The target was a glutaredoxin-like protein from the leotiomyceta fungi. Its binding site combined a loop near the N terminus, the end of a helix, and the loop and strand that follow that helix.

The target sequence was: MFRATSRLLKCRITLFTRENCSLCDTAKSVVATVGKTTPFKYQEVNVMEPGQEKWRAVYEFDTPVIHVEKASSGETTSSARKLMHRFKEEEVSRLIEEVERS

The binder, a nanobody, started as: QVQLVESGGGLVQAGGSLRLSCAASGRTSNIFAMGWFRRAPGKEREFVATILEFTGFEFYTDSVKGRFTISRDHAKNTVSLQMNSLRPEDTAVYYCAATRDIRGSDPPEDYLYWGQGTRVTVSA

In silico complex, binder last:
């Protein structure tokens, strides 16, 4: 029986980053630390990469940004719940709980 | 595009320990999860343990909790399974597996890459 782990991954976090961004490094560490005790799906978007022009237009000067959504959601959108710039482990954890509850 | 090679299997007495290792090579970026599955004689392949690549979060099947520890070495690009307090019912071929799917850590059919397996035999 192998279904227990899929049921535990209720949230997805998308981290929007760019190169040469020390705040992005800090945010990645915060998200990683939360994930040691609270499982979620994870993806990263470098807003400066070719093909990411939509996200560059929205977040170029605002990275880091995280979107927190249900794991079953389709592609992430600008309407997702989010934290920007500087955020702490407690804020990430609280947002995960709110998304899981909704 | 990802190659997985297991090692460390063998014969051990009940109560003993073994450490399995899995070396990953090829296009290993964006792997979501790596894990271990096993197939005992006459049984279907079952989940043993998984580690999420980014966060290090660990999942275990109930029968191995407290006895087995999965770990990841990013520098060597390996995943390991430390197996302690081994029992005869742990006898199986152990497979390393990996997935890039955002839905990863689901049933075995969702894992895209598999090693050839390493045999573990636990004698009474």
């Amino acid at each position: 029986m192998f279904r227990a782990t899929s049921r535990l991954l209720k949230c997805r976090i998308t981290l929007f980053t760019r190169e040469n961004c020390s705040l992005c490094d800090t945010a990645k560490s915060v998200v990683a630390t939360v994930g040691k005790t609270t499982p979620f799906k994870y993806q990263e978007v470098n807003v400066m990469e070719p093909g990411q022009e939509k996200w560059r237009a929205v977040y170029e000067f605002d990275t880091p940004v995280i979107h927190v959504e249900k794991a079953s959601s389709g592609e992430t959108t600008s309407s997702a719940r989010k934290l920007m710039h500087r955020f702490k482990e407690e804020e990430v954890s609280r947002l995960i709980e709110e998304v899981e509850r909704s | 595009q990802v190659q997985l090679v297991e090692s460390g299997g063998g014969l051990v007495q009940a109560g003993g320990s073994l450490r399995l290792s899995c070396a990953a090579s090829g296009r290993t970026s964006n792997i979501f999860a790596m894990g271990w599955f096993r197939r005992a004689p006459g049984k279907e392949r079952e989940f043993v343990a998984t580690i999420l690549e980014f966060t290090g979060f660990e999942f275990y099947t109930d029968s191995v909790k407290g006895r087995f520890t999965i770990s990841r070495d990013h520098a060597k690009n390996t995943v390991s399974l430390q197996m302690n307090s081994l029992r005869p019912e742990d006898t199986a071929v152990y497979y390393c597996a990996a997935t890039r799917d955002i839905r990863g850590s689901d049933p075995p059919e969702d894992y895209l890459y598999w090693g050839q397996g390493t045999r573990v035999t636990v004698s009474a």

Every structure and binding effect here was a computational prediction, with nothing measured. Residues were numbered sequentially along each chain, without an antibody scheme.

At the start, the binder's CDR2 loop laid Phe54, Thr55, Phe57 and Phe59 across the site, with further contacts from CDR1, CDR3 and the framework. Each mutant was built on the template, meaning the best design so far.

The first mutant, Ser105Phe/Tyr111Trp, was predicted to weaken binding. Neither CDR3 residue had held a steady contact with the target, and the mutant could not be placed reliably, so the contacts left this loss unexplained.

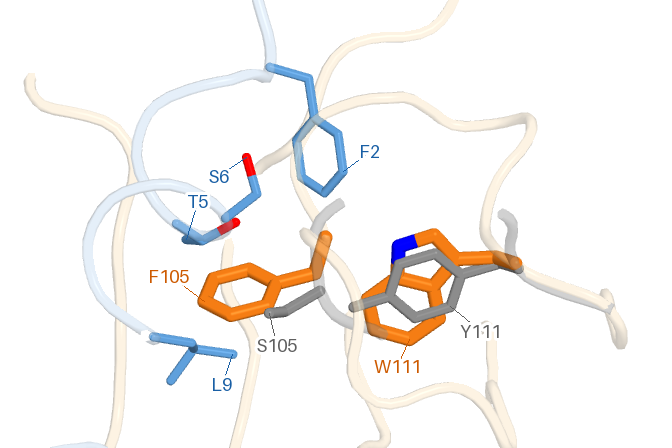
Ser105Phe/Tyr111Trp is laid onto the template's pose, with old side chains gray, new ones orange, and target Phe2, Thr5, Ser6 and Leu9 blue. Throughout, dashed lines are the polar contacts of just the one model drawn; the text goes by what most predictions agree on, which may be fewer bonds.

Leu52Met/Phe59Tyr, in CDR2, was predicted to destabilize the complex. Binder Phe59 had rested against target Thr5, Leu8, Leu9 and Pro39, while Leu52 grazed target Leu9 and Phe40. The new pose was uncertain. Tyrosine's hydroxyl may have been costly to bury in this mostly nonpolar patch, though methionine could also have contributed.

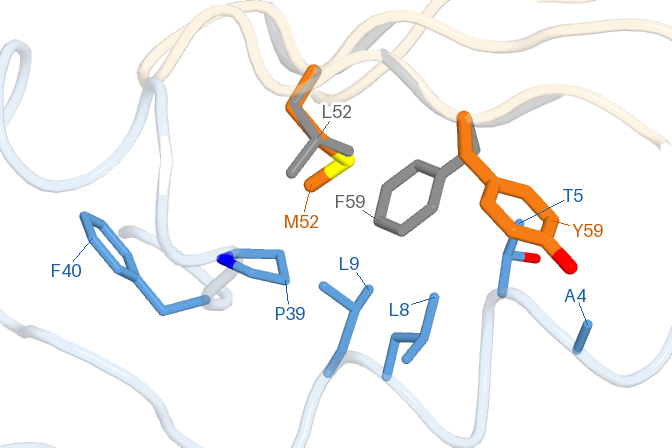
Leu52Met/Phe59Tyr is overlaid on the template's pose beside target Thr5, Leu8, Leu9, Pro39 and Phe40.

Phe32Trp/Phe54Met was predicted to diminish binding. In CDR1, Phe32 had leaned on target Leu9 and Lys41, and in CDR2, Phe54 had covered target Lys28, Val31, Ala32 and Tyr42. No dependable pose emerged. Either enlarging the first ring or trading the second for a flexible chain could have spoiled the fit.

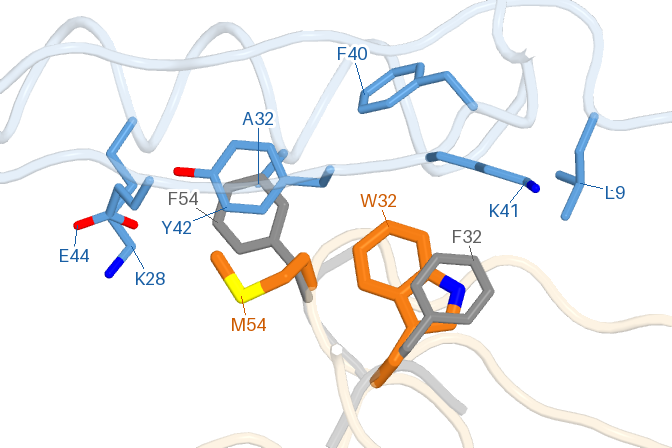
Phe32Trp/Phe54Met is shown on the template's pose with target Leu9, Lys28, Ala32, Lys41 and Tyr42.

For Phe57Arg/Pro107Ile, the prediction was weakened binding. Binder Phe57 had lain along target Lys36, Thr37, Thr38 and Pro39, where the helix ends, while Pro107 in CDR3 brushed target Phe2. The mutant's placement was unresolved, but a positive charge near that lysine was plausibly a poor substitute for a ring.

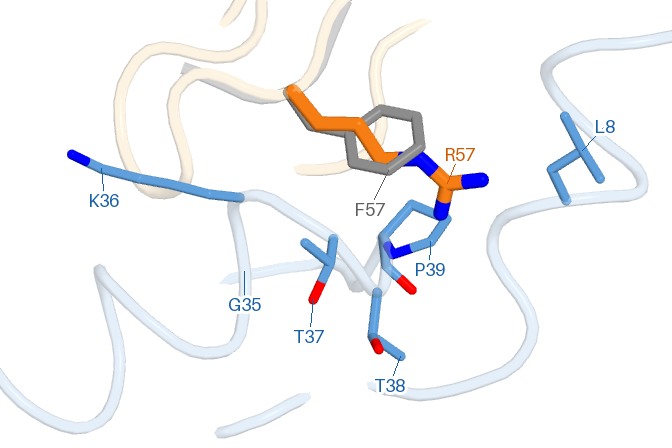
Phe57Arg is laid onto the template's pose along target Gly35 through Pro39.

Phe54Met/Pro107Tyr was predicted to destabilize the complex. It removed the binder's ring from the target helix and replaced a rigid proline that had only skimmed target Phe2. With no trustworthy pose, lost packing and a looser CDR3 both remained possible causes.

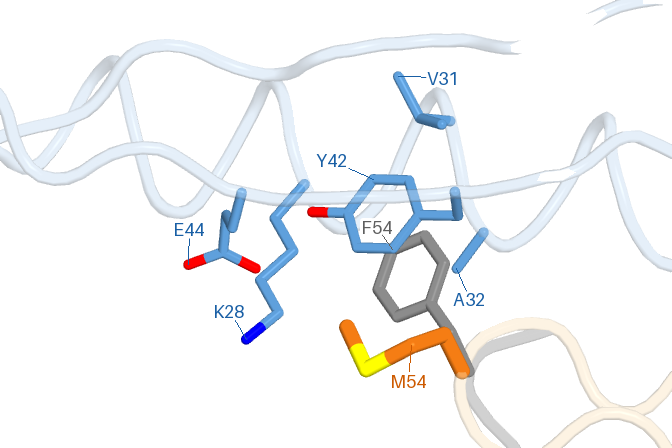
Phe54Met is overlaid on the template's pose near target Lys28, Val31, Ala32 and Tyr42.

With Thr55Pro/Arg103Ser, binding was predicted to diminish. Binder Thr55 had nestled against target Gly35 and Phe40, while Arg103 in CDR3 scarcely reached target Lys41. The new contacts were uncertain. Proline restricts the backbone and lacks an amide hydrogen, so it may have distorted CDR2.

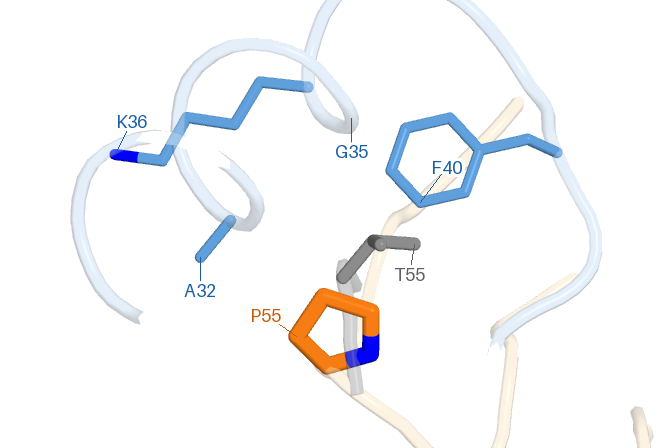
Thr55Pro appears with target Ala32, Gly35, Lys36 and Phe40.

Thr55Val, on its own, was predicted to weaken binding. Valine has nearly the shape of threonine, with a methyl in place of the hydroxyl. Although the mutant could not be positioned with confidence, the comparison suggested that the hydroxyl mattered beside target Gly35 and Phe40.

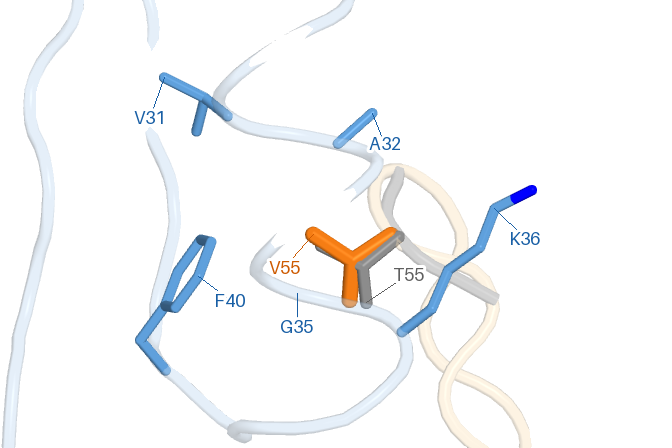
Thr55Val is set on the template's pose beside target Ala32, Gly35, Lys36 and Phe40.

Phe54Ile/Thr55Glu was predicted to destabilize the complex. A branched chain replaced the binder's ring on the target helix, and a longer, charged residue replaced the threonine against target Gly35. Either might have disrupted close packing, but there was no reliable pose to tell.

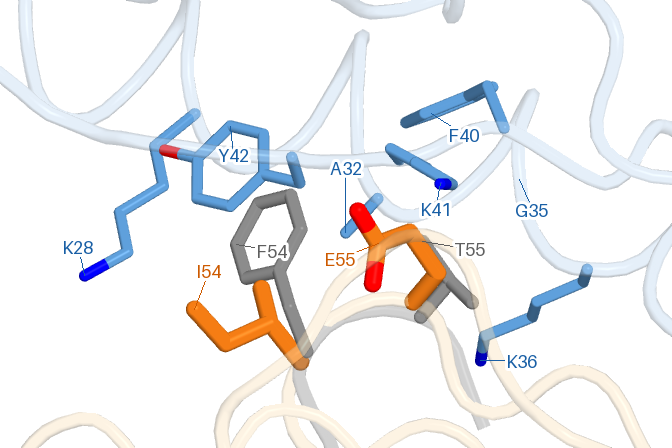
Phe54Ile/Thr55Glu is laid onto the template's pose with target Lys28, Ala32, Gly35, Phe40 and Tyr42.

The mutant Phe54Val/Arg103Gln was predicted to diminish binding. It shrank a well-packed CDR2 side chain and neutralized a CDR3 residue at the fringe of target Lys41. Its arrangement on the target stayed uncertain, and this pair alone could not separate the effects.

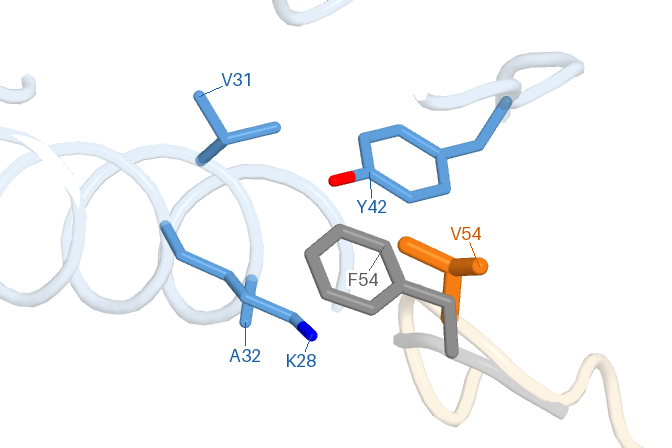
Phe54Val is overlaid on the template's pose against target Lys28, Val31, Ala32 and Tyr42.

Made alone, Phe54Val was predicted to weaken binding, so this replacement was enough to do harm. Again no convincing pose emerged. Valine is hydrophobic, but it probably could not span the surface from target Lys28 to Tyr42 as a broad, flat ring had. The starting design remained the template.

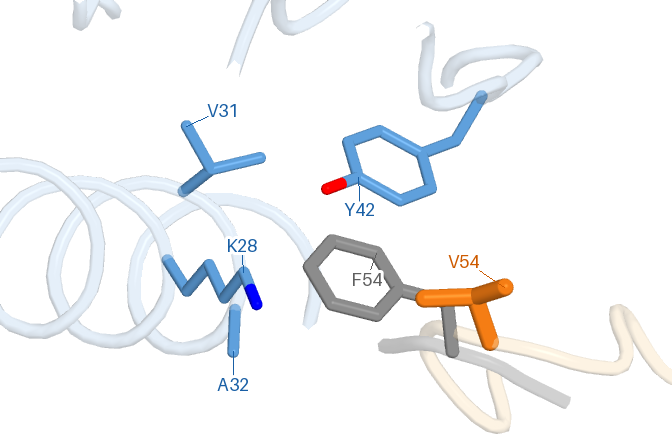
Phe54Val is shown among target Lys28, Val31, Ala32 and Tyr42.

Ile102Leu/Leu112Asp, in CDR3, was predicted to strengthen binding greatly, and it became the template. Binder Ile102 had packed against target Arg12, whereas Leu102 met target Leu9 and kept the backbone hydrogen bond to target Lys41. The pose shifted, with binder Gly104 gaining a backbone hydrogen bond to target Ser6 and framework Phe37 leaving target Phe2.

Leucine branches farther from the backbone than isoleucine, which may have let the loop settle better. Binder position 112 made no steady contact before or after, but an indirect contribution from aspartate could not be excluded.

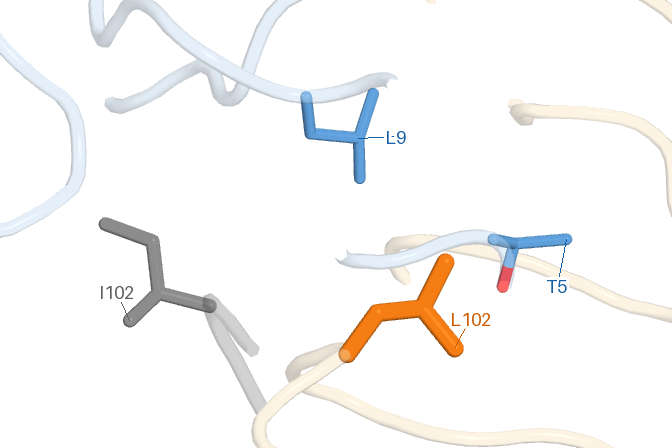
Ile102Leu is shown near target Thr5 and Leu9, with the old binder laid onto the new pose.

Leu52Met/Phe57Leu was predicted to destabilize the complex severely, relative to this new template. Binder Leu52 had lightly touched target Leu9, Pro39 and Phe40, while Phe57 still covered target Lys36 through Pro39. The mutant had no reliable placement. Both replacements were hydrophobic, which suggested that shape mattered as well as oiliness.

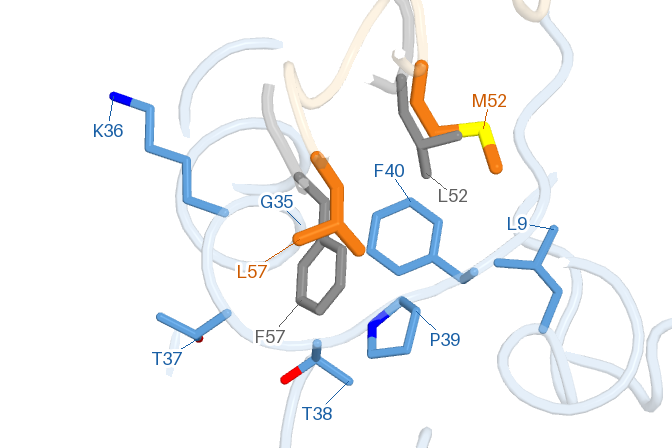
Leu52Met/Phe57Leu appears with target Leu9 and Gly35 through Phe40.

Phe32Gly/Leu52Lys was predicted to diminish binding sharply. Glycine removed the binder's ring from target Leu9 and Lys41, and lysine introduced charge beside the nonpolar target residues Leu9, Pro39 and Phe40. A cavity or a buried charge could have been responsible, though the pose was too uncertain to say.

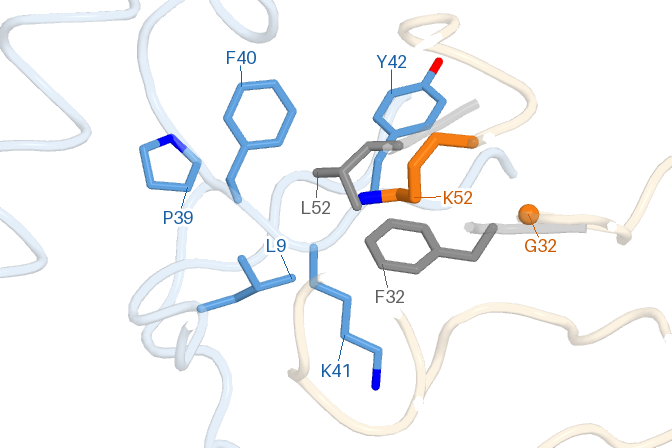
Phe32Gly/Leu52Lys is drawn with target Leu9 and Pro39 through Tyr42.

With Leu52Asp/Leu102Glu, binding was predicted to weaken greatly. Both binder leucines had been within reach of target Leu9, and both became acids. No credible pose resulted, perhaps because stripping water from a carboxylate is expensive against a hydrophobic surface, even with target Lys41 nearby.

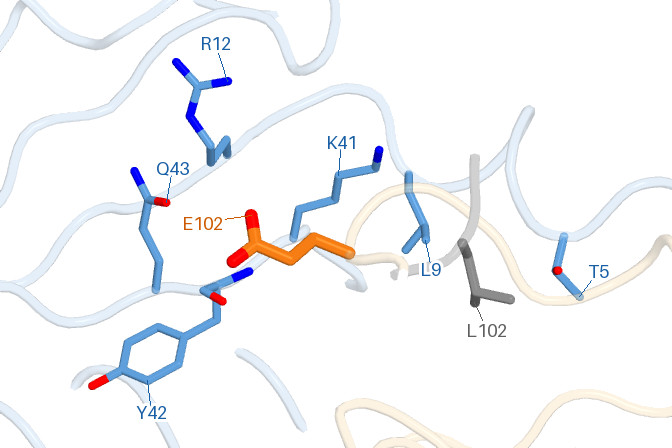
Leu102Glu is laid onto the template's pose near target Leu9, Arg12, Lys41 and Gln43.

Leu52Tyr/Ser105Met was predicted to destabilize the complex markedly. Binder Tyr52 packed against target Pro39, which leucine had only grazed. Met105 kept serine's faint contact with target Ser6 and also brushed target Arg7 and Pro39. However, the pose shifted, pulling binder Phe57 off target Lys36 and Thr38, and Phe59 off target Leu8. The added bulk seemed to cost more packing than it supplied.

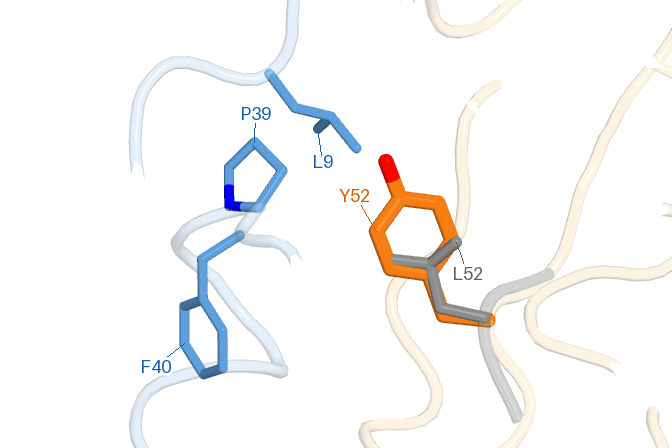
Leu52Tyr is shown beside target Leu9, Pro39 and Phe40.

Thr55Ala/Ser105Tyr was predicted to diminish binding steeply. In this template, binder Thr55 hydrogen-bonded to the backbone of target Gly35, which an alanine side chain cannot do. Binder Ser105 had just skimmed target Ser6. Without a dependable pose, the missing hydroxyl and the bulky tyrosine were both suspects.

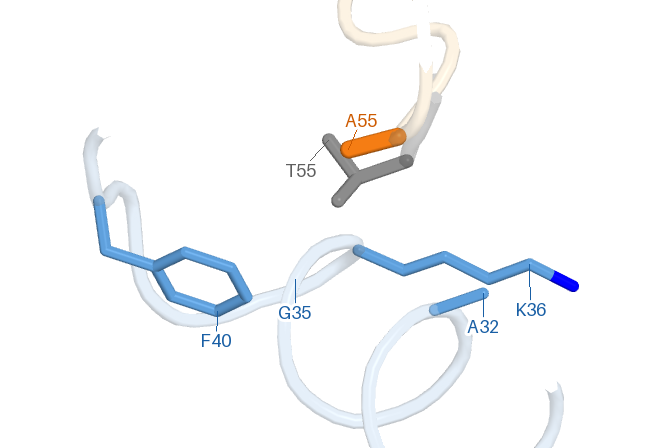
Thr55Ala appears next to target Ala32, Gly35, Lys36 and Phe40.

Gly104Glu/Pro107Glu was predicted to boost binding, and both CDR3 replacements joined the template. Binder Glu104 packed against target Leu8, in place of glycine's backbone bond to target Ser6. Glu107 gave up proline's contact with target Phe2 and found no steady partner.

The pose moved as well. Binder Arg103 formed a backbone-to-backbone hydrogen bond with target Leu9, and Leu52 settled onto target Pro39. Binder Phe59 traded target Thr5 and Leu8 for Arg7, while Leu102 lost its bond to target Lys41. Negative charge may have suited this arginine- and lysine-rich site, but neither glutamate was tested alone.

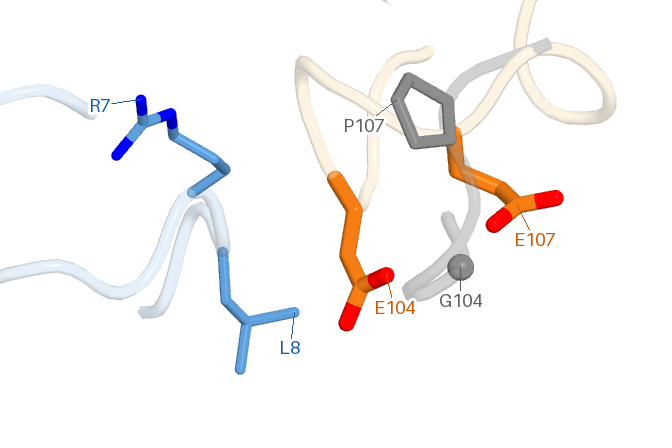
Gly104Glu/Pro107Glu is shown with target Arg7 and Leu8, the old binder laid onto the new pose.

Phe57Ala was predicted to weaken binding drastically. Alanine still touched target Lys36 and Pro39 but no longer reached Thr37 or Thr38. Binder Thr55 also lost its hydrogen bond to target Gly35, and Leu52 left target Pro39. New packing, of binder Phe32 on target Tyr42 and Thr55 on target Ala32, did not compensate. The ring appeared both to cover the helix end and to hold its neighbors in position.

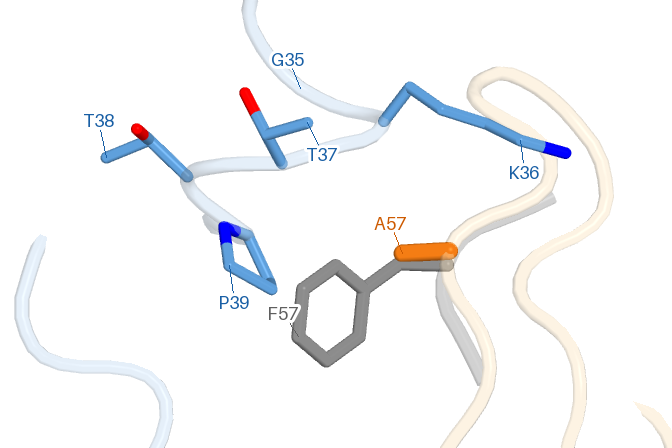
Phe57Ala is drawn against target Gly35 through Pro39.

Ser105Val was predicted to stabilize the complex, and it was carried forward. Binder Ser105 had shared a backbone-to-backbone hydrogen bond with target Arg7, whereas valine only brushed target Leu8 and Leu9. Elsewhere, binder Phe59 returned from target Arg7 to Leu8, and Leu102 packed against target Lys41 and regained its backbone bond there. Binder Leu52 eased off target Pro39, and Asp101 lost a salt bridge to target Lys41.

Valine's own light contacts hardly explained the gain. Its compact, branched side chain may instead have favored a CDR3 shape that seated other residues better.

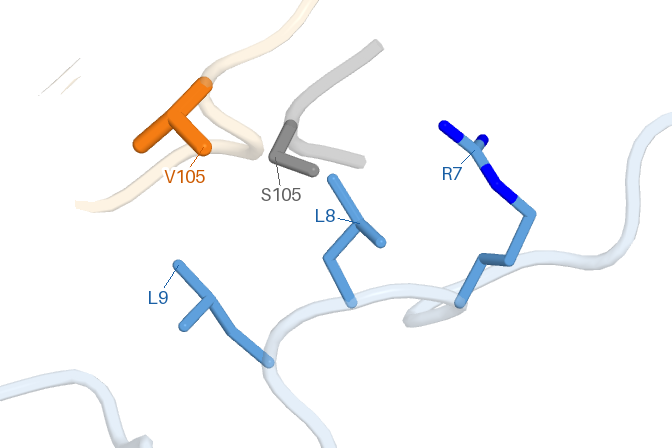
Ser105Val appears beside target Arg7, Leu8 and Leu9.

That mutant was the best overall. It carried Ile102Leu/Gly104Glu/Ser105Val/Pro107Glu/Leu112Asp, all in CDR3, which together were predicted to strengthen binding greatly over the start, with a confidently modelled interface.

Its sequence was: QVQLVESGGGLVQAGGSLRLSCAASGRTSNIFAMGWFRRAPGKEREFVATILEFTGFEFYTDSVKGRFTISRDHAKNTVSLQMNSLRPEDTAVYYCAATRDLREVDEPEDYDYWGQGTRVTVSA

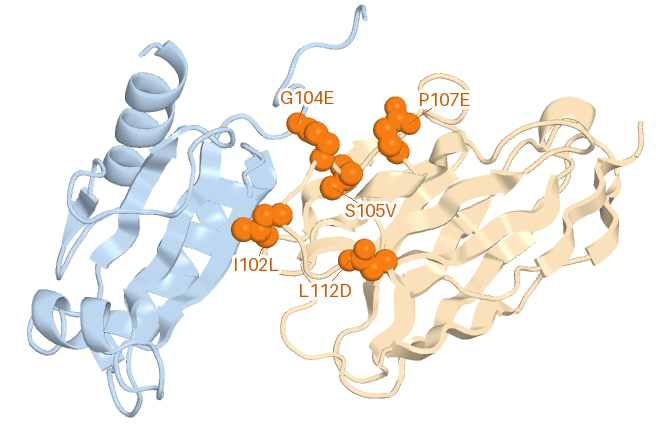
The whole final complex is shown with the target pale blue, the binder pale orange, and side chains that differ from the start as orange spheres.

So what did this target want from a binder? The predictions favored a set of phenylalanines: binder Phe54 across the target helix and Tyr42, Phe57 along the helix end, Phe59 on target Leu8, Leu9 and Pro39, and Phe32 on target Leu9 and Lys41. Among these rings, they favored a small hydroxyl-bearing residue, Thr55, bonded to the backbone of target Gly35. Single replacements supported binder positions 54, 55 and 57, while the evidence for 32 and 59 came only from pairs.

In CDR3, the predictions favored leucine at 102, finally resting on target Lys41 and Gln43, a compact valine at 105, and acidic residues facing the target's N-terminal loop. There, binder Glu104 hydrogen-bonded to the backbone of target Arg7, Leu8 and Leu9, and the unchanged Asp106 formed a salt bridge with target Arg7.

They disfavored giving up the binder's rings at 54 and 57 or its hydroxyl at 55. More tentatively, since these replacements always had a partner, they argued against replacing Leu52, putting an acid at 102, or placing a large side chain at 105.